# Two helices against a leucine-rich face: a guided reading of one minibinder

## The target and its site

What is the target? It is a DUF3077 domain-containing protein, and the stretch used here may be only one domain of it.

Target sequence: MIKQIDTPPTTLFTLIPDISTETLLANSYETVCSVSTLLLDLSDDLTGKHRDIALAIHQLSELSVLLVGKAMDQHTPRC

Where does the binder sit? It lies across a mostly helical surface. Much of that surface is greasy, with the target's Leu24, Leu25, Val35, Leu38, Leu39, Leu42, Ile57 and Leu60. Polar spots interrupt it: Ser28 and Thr31 in one place, the acids Asp41 and Asp45 in another, and His50 near the acids.

The binder is an 81-residue minibinder, two helices joined by an acidic loop. At the start, both helices set mainly aliphatic side chains against the target, and the binder's Lys61 forms salt bridges with the target's Asp41 and Asp45.

Starting binder sequence: SSPAVQLLFSPASILISALSSLLPSIAARKRRRKAKAEEEEPEEEEEAEEEEEEDEKIIRKLEKIISILFKQMRLLMRAAA

Computed backbone of the complex, before any changes:
């Protein structure tokens, strides 16, 4: 038996439901995917150095999608 | 305080930092194009106004992306607390 008790929220306005780690990871994955799409769209409106930078940031967002996916794989508590 | 949740801060932080460096450069270009439009002949003024309008649209898209990432960062901070 674990004596450590789940710590309740410390403020009256923490009535927001506890968000599971699985839900956070899925939400983060969808968010980064959306950001990646928006970055690519933005780069089409840019030229020269600004476009190069936007495309580089898009590459970082693609790596972020992979990293979040890896984190989701590592967080498989039922197995 | 999950290790998986901690890993989510780095991607959001990196993307916000990179985008925050791009936004001022485009905003400065927008201000220069606005000033040029006020000083030019009618035909050049119209072209400069179109360029400024495009920069304003780009800034709005950039600000939207940054806003999405800040919202995610706030969610992660609450979940980690």
């Amino acid at each position: 038996m674990i004596k450590q008790i789940d710590t309740p929220p410390t403020t009256l306005f923490t009535l927001i439901p506890d968000i599971s780690t699985e839900t956070l990871l899925a939400n983060s994955y969808e968010t980064v995917c959306s950001v990646s799409t928006l970055l690519l769209d933005l780069s089409d409106d840019l030229t020269g150095k600004h476009r190069d930078i936007a495309l580089a940031i898009h590459q970082l967002s693609e790596l972020s999608v992979l990293l979040v996916g890896k984190a989701m794989d590592q967080h498989t508590p039922r197995c | 305080s999950s290790p998986a949740v901690q890993l989510l801060f780095s991607p959001a932080s990196i993307l916000i930092s990179a985008l925050s460096s791009l936004l001022p450069s485009i905003a400065a270009r927008k201000r220069r194009r606005k000033a040029k439009a006020e000083e030019e002949e009618p035909e050049e003024e119209e072209e400069a106004e179109e360029e400024e309008e495009e920069d304003e649209k780009i800034i709005r898209k950039l600000e939207k992306i940054i806003s999405i990432l800040f919202k995610q960062m706030r969610l992660l901070m609450r979940a980690a607390a």

Everything said here about structures and outcomes is computed, plausible but not tested in any experiment.

## Helix 1 on the leucines, and the start of helix 2

Q: The first design pairs two substitutions, L8I/L76F. The binder's Leu8, on helix 1, touches the target's Leu25, Ser28 and Val68. Leu76, on helix 2, only grazes the target's Leu24 and Ser28. Does reshaping one side chain and enlarging the other help?

A: This design ranks far worse than the starting one, which remains the best design so far. Phe76 now makes firm contact with Leu24 and Ser28, but Ile8 keeps only Leu25. The lost contacts at position 8 may outweigh the gain at 76, though the pair cannot be separated.

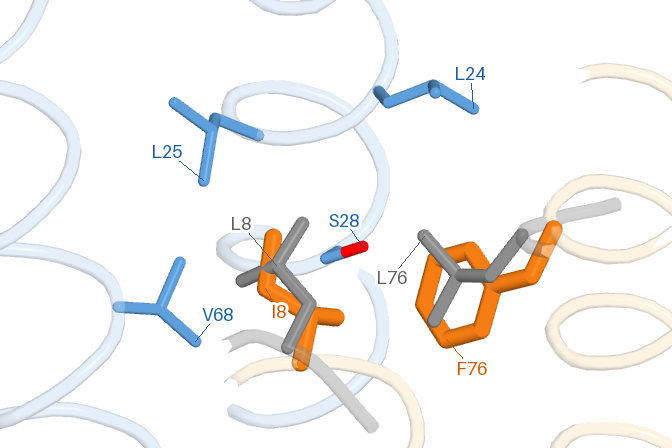
Close-up of L8I/L76F, with the old side chains in gray, the new ones in orange and the target's Leu24, Leu25, Ser28 and Val68 in blue. Dashes in these pictures mark polar contacts in a single prediction; the text counts only contacts that most of the models share.

Q: Next door on helix 1, the binder's Leu7 has no lasting contact with the target. What does L7F do?

A: Predicted affinity is higher, and L7F is carried forward in the best design so far. Phe7 reaches the target's Leu67, Val68 and Ala71. A larger, aromatic side chain probably covers greasy surface that leucine left open.

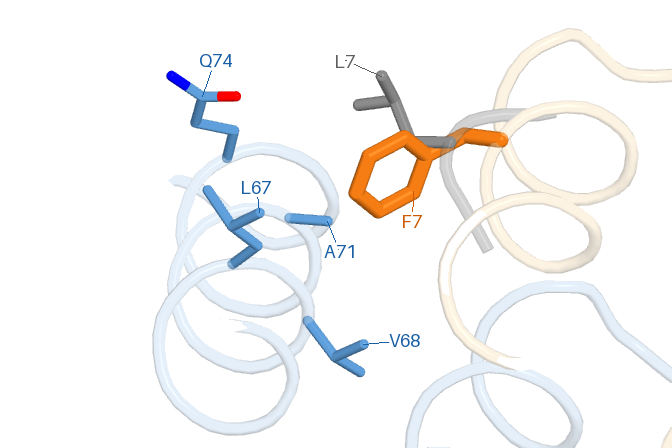
Close-up of L7F, with the target's Leu67, Val68, Ala71 and Gln74.

Q: Further along helix 1, the binder's Leu15 rests on the target's Leu60 and Ser61. On helix 2, Lys57 comes just within reach of the target's Asp45. What happens with L15R/K57Y?

A: The design falls far below the best design so far, which stays in place. The model gives no reliable placement for the binder, so no new contacts can be read. One plausible cause is the charge that Arg15 would bring to a greasy patch, but K57Y changes at the same time and may share the blame.

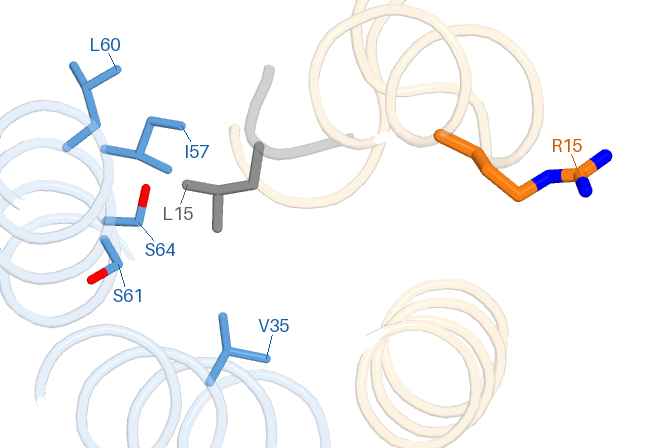
Close-up of L15R, laid onto the earlier design's pose, with the target's Val35, Ile57, Leu60, Ser61 and Ser64.

Q: One residue past Lys57, the binder's Ile58 nestles against the target's Leu42, Asp45 and Leu46. Is there room for an aromatic ring, as in I58Y?

A: It ranks far worse, and the best design so far is unchanged. Again the predicted pose is too uncertain to yield contacts. Tyrosine is bulkier than isoleucine and carries a hydroxyl, so it may simply not fit here.

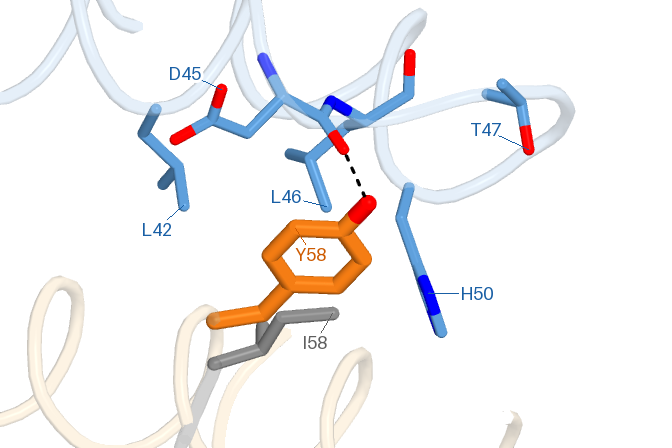
Close-up of I58Y, with the target's Leu42, Asp45, Leu46, Thr47 and His50.

## The polar spot on helix 2, and the binder's outer stretch

Q: The binder's Gln72 hydrogen-bonds to the target's Ser28 and Thr31 and also lies against both. Asparagine carries the same amide on a side chain one carbon shorter. What does Q72N change?

A: This design scores above the previous best and replaces it. Asn72 hydrogen-bonds to the target's Asn27 and Ser28 and still touches Thr31, while the binder's Leu75 adds a contact with Asn27. The shorter side chain seems to suit this polar spot better.

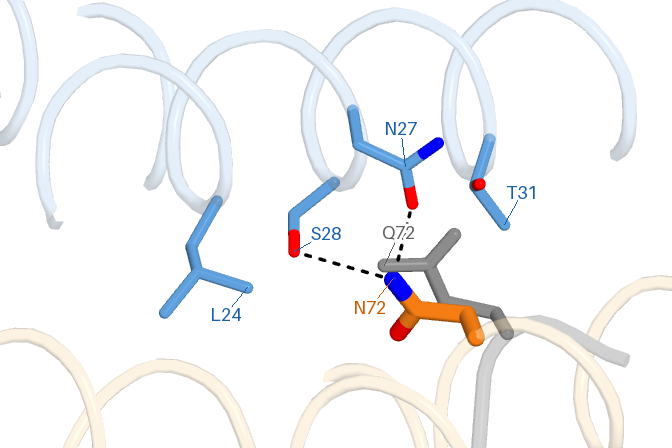
Close-up of Q72N, with the target's Leu24, Asn27, Ser28 and Thr31.

Q: Can a residue matter without touching the target? The binder's Glu54, on helix 2, has no lasting contact, and E54R reverses its charge.

A: Predicted affinity is lower, and the substitution is dropped. Arg54 makes no lasting contact either, so the contacts do not explain the drop.

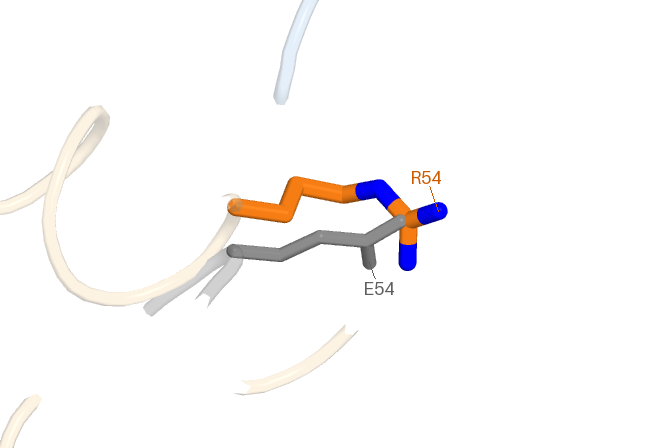
Close-up of E54R, with no target residue near enough to be drawn.

Q: The binder's Glu41 lies in the loop between the helices, also away from the target. What does E41G do, trading a charged side chain for none at all?

A: It ranks level with the best design so far and is not carried forward. Gly41 touches nothing on the target, which fits the flat result.

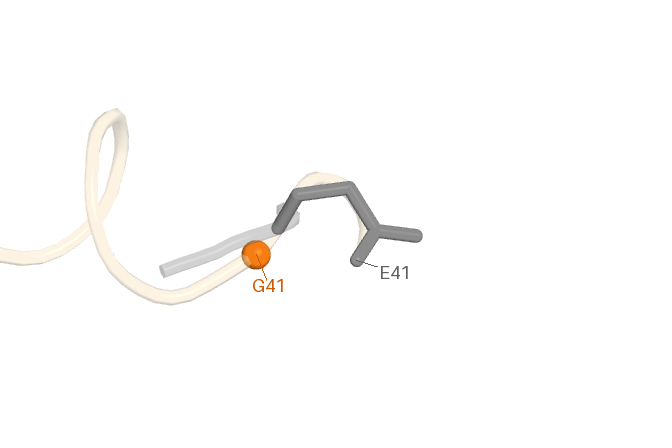
Close-up of E41G, with no target residue near enough to be drawn.

## Inner positions on both helices

Q: Now N72Q/L75R. The binder's Asn72 holds its hydrogen bonds to the target's Asn27 and Ser28 and its contact with Thr31. Leu75, a turn further along helix 2, packs against the target's Ile19, Leu24 and Asn27. How does this pair fare?

A: It ranks far worse, so Asn72 and Leu75 stay. Gln72 keeps a hydrogen bond to Ser28 but none to Asn27, and Arg75 retains only Leu24. A long charged side chain is probably a poor substitute for leucine among greasy neighbours, though the design does not show how much of the loss belongs to each substitution.

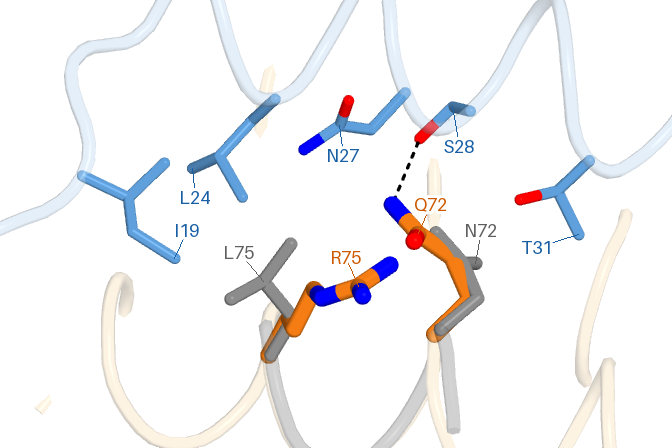
Close-up of N72Q/L75R, with the target's Ile19, Leu24, Asn27, Ser28 and Thr31.

Q: On helix 1, the binder's Leu15 meets the target's Leu60 and Ser61, and Leu19 meets Ile57. Would two aromatic rings, L15F/L19F, fill this stretch better?

A: The design scores far below the best design so far, which is kept. No dependable pose emerges, so the new contacts are unknown. Two larger side chains may be more than the space allows, but which of them matters more is not resolved.

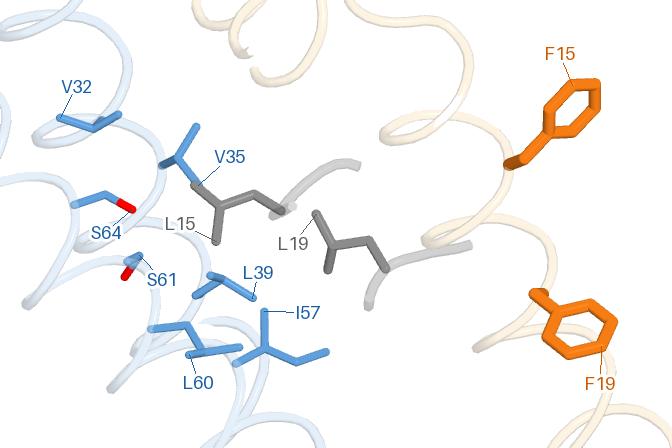
Close-up of L15F/L19F, laid onto the earlier design's pose, with the target's Val32, Val35, Leu39, Ile57, Leu60, Ser61 and Ser64.

Q: Back at position 7, the binder's Phe7 covers the target's Leu67, Val68 and Ala71. What if it becomes small and polar, as in F7N?

A: This one ranks worse, and Phe7 remains. Asn7 has no lasting contact with the target. Elsewhere the binder's Val5 picks up Leu24, while Leu75 lets go of Ile19. A polar side chain likely has little to offer this greasy patch.

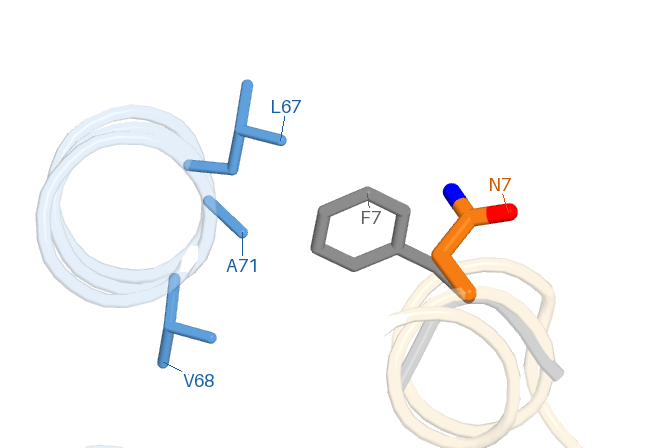
Close-up of F7N, with the target's Leu67, Val68 and Ala71.

Q: The binder's Ile65, midway along helix 2, touches four target residues: Val35, Leu38, Leu39 and Leu42. Leucine has the same atoms, branched differently. Does I65L matter?

A: Predicted affinity is far lower, and the best design so far stands. The pose is no longer confident, so contacts cannot be compared. Since size and greasiness barely change, the shape of the side chain may be what counts.

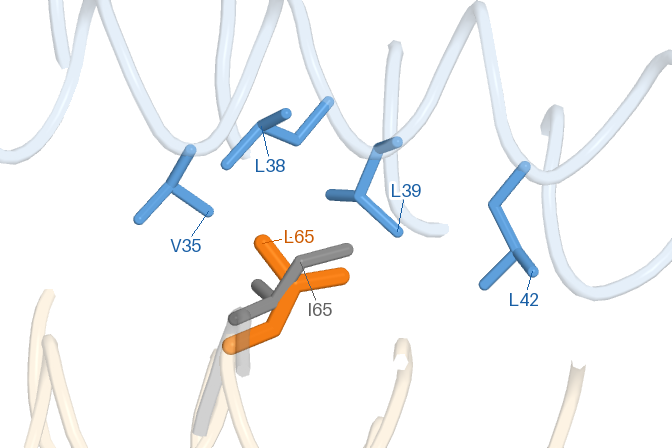
Close-up of I65L, with the target's Val35, Leu38, Leu39 and Leu42.

Q: Towards the end of helix 1, the binder's Ile26 lies against the target's His50. I26V removes a single carbon. Is that a small change in effect too?

A: No, the design ranks far worse, and Ile26 is retained. With no trustworthy pose, the contacts offer little explanation. Valine's smaller bulk is a possible cause, no more than that.

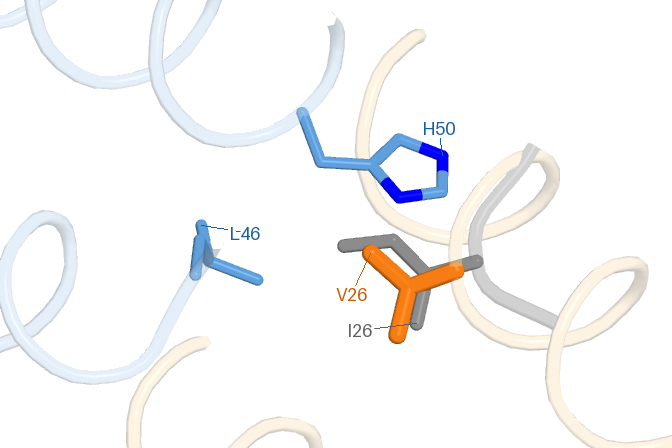
Close-up of I26V, with the target's Leu46 and His50.

## Position 11, position 64 and the outer stretch again

Q: The binder's Pro11, on helix 1, only brushes the target's Ser64 and Val68. Lys64, on helix 2, only brushes Leu38. What does P11I/K64H bring?

A: It scores above the previous best, and both substitutions are carried forward. Ile11 sits firmly against Ser64, while His64 still just grazes Leu38. The binder's Leu19 also gains Leu39, and Ser25 now packs against His50. The extra bulk at position 11 may help, but the two substitutions arrive together and neither can be credited alone.

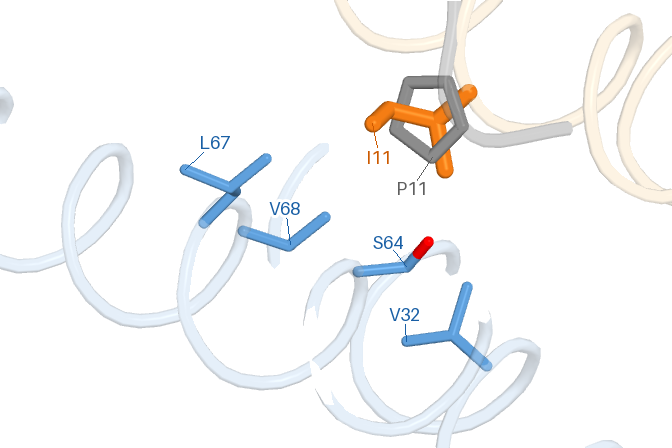
Close-up of P11I, with the target's Val32, Ser64, Leu67 and Val68.

Q: With Ile11 and His64 in place, the binder's Glu54 still has no lasting contact. How does E54R behave in this setting?

A: It again ranks worse, and Glu54 stays. Arg54 gains no lasting contact, so the cause remains open.

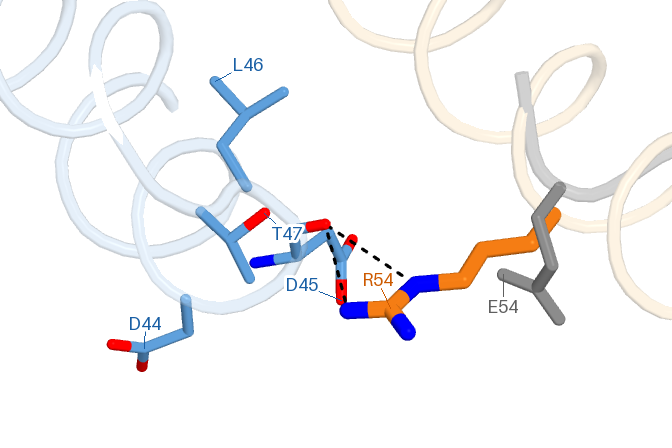
Close-up of E54R, with the target's Asp44, Asp45, Leu46 and Thr47.

## Both ends of helix 1, and position 58

Q: The binder's Ala4 barely meets the target's Thr21, and Ile26 packs on His50. What does A4I/I26V do, adding bulk at one end of the helix and trimming it near the other?

A: The design falls far below the best design so far, which is unchanged. Ile4 does pack on Thr21 and Leu25, and Val26 still reaches His50, but Ser25 loses its packing there. The smaller valine may support this region less well, though the pair leaves the share of each substitution open.

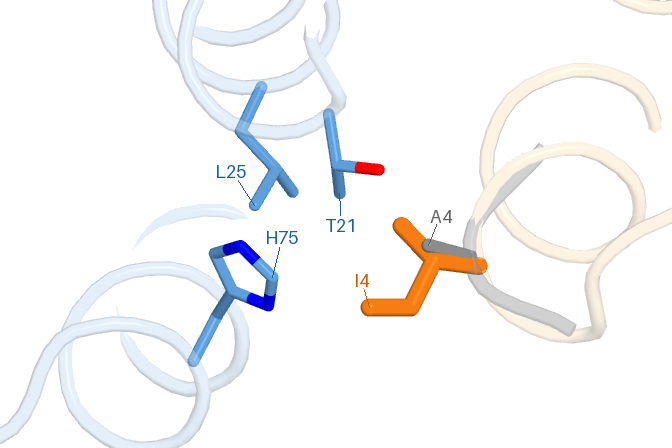
Close-up of A4I, with the target's Thr21, Leu25 and His75.

Q: The binder's Ile58 still packs on the target's Leu42, Asp45 and Leu46. What follows when I58A cuts it down to a methyl group?

A: Predicted affinity is lower, and Ile58 is kept. Ala58 holds only Leu46. Nearby, Lys57 forms a salt bridge with Asp45, Arg29 hydrogen-bonds to His50 and Ile26 touches Leu46, but Leu19 loses Leu39 and Ser25 loses its packing on His50. The new polar contacts apparently do not make up for the lost greasy ones.

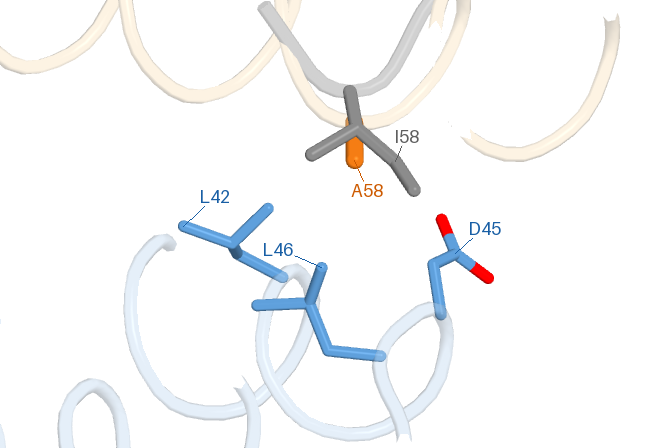
Close-up of I58A, with the target's Leu42, Asp45 and Leu46.

## The whole interface

The overall best is the design that added P11I/K64H to L7F and Q72N. It ranks far better than the starting design, and its modelled interface is confident.

Final binder sequence: SSPAVQFLFSIASILISALSSLLPSIAARKRRRKAKAEEEEPEEEEEAEEEEEEDEKIIRKLEHIISILFKNMRLLMRAAA

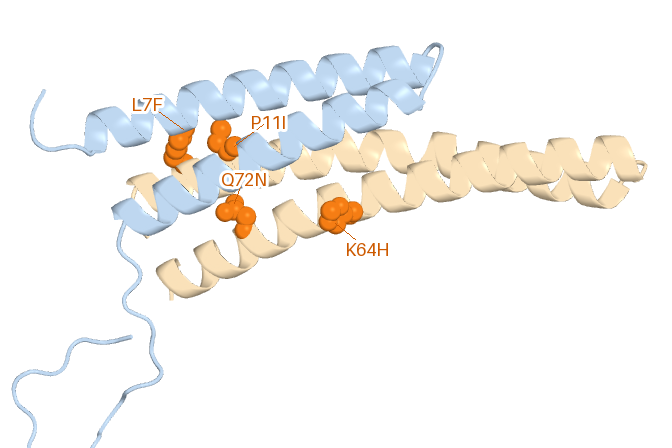
The whole final complex, with the target in pale blue, the binder in pale orange and the side chains that differ from the start as orange spheres.

## What this target wants from a binder

The predictions favor a binder that lays two greasy helices along the target's leucine-rich face. On helix 1, position 7 calls for a large aromatic: phenylalanine ranks above both leucine and asparagine. Leucines at 8, 15 and 19 look worth keeping, although every substitution there came with another. Isoleucine is favored at 26, where valine ranks far worse alone and again alongside A4I. Isoleucine at 11 is promising, but it was only seen together with histidine at 64.

On helix 2, position 58 favors isoleucine, with tyrosine far worse and alanine worse, so a middling greasy side chain seems best. Position 65 also favors isoleucine, even over leucine. Position 72 wants a short amide, asparagine rather than glutamine, facing the target's Asn27, Ser28 and Thr31. Leucine at 75 suits its greasy surroundings, though arginine there was only seen together with N72Q. Lys61 was never varied, but its salt bridges with Asp41 and Asp45 make sense of a positive charge there.

What should be avoided? The predictions speak against a polar residue at 7 and, less certainly, against arginine at 15 or 75 and extra aromatic bulk at 15 and 19. They also favor leaving Glu54 alone, for reasons the contacts do not show, while the loop at 41 appears tolerant.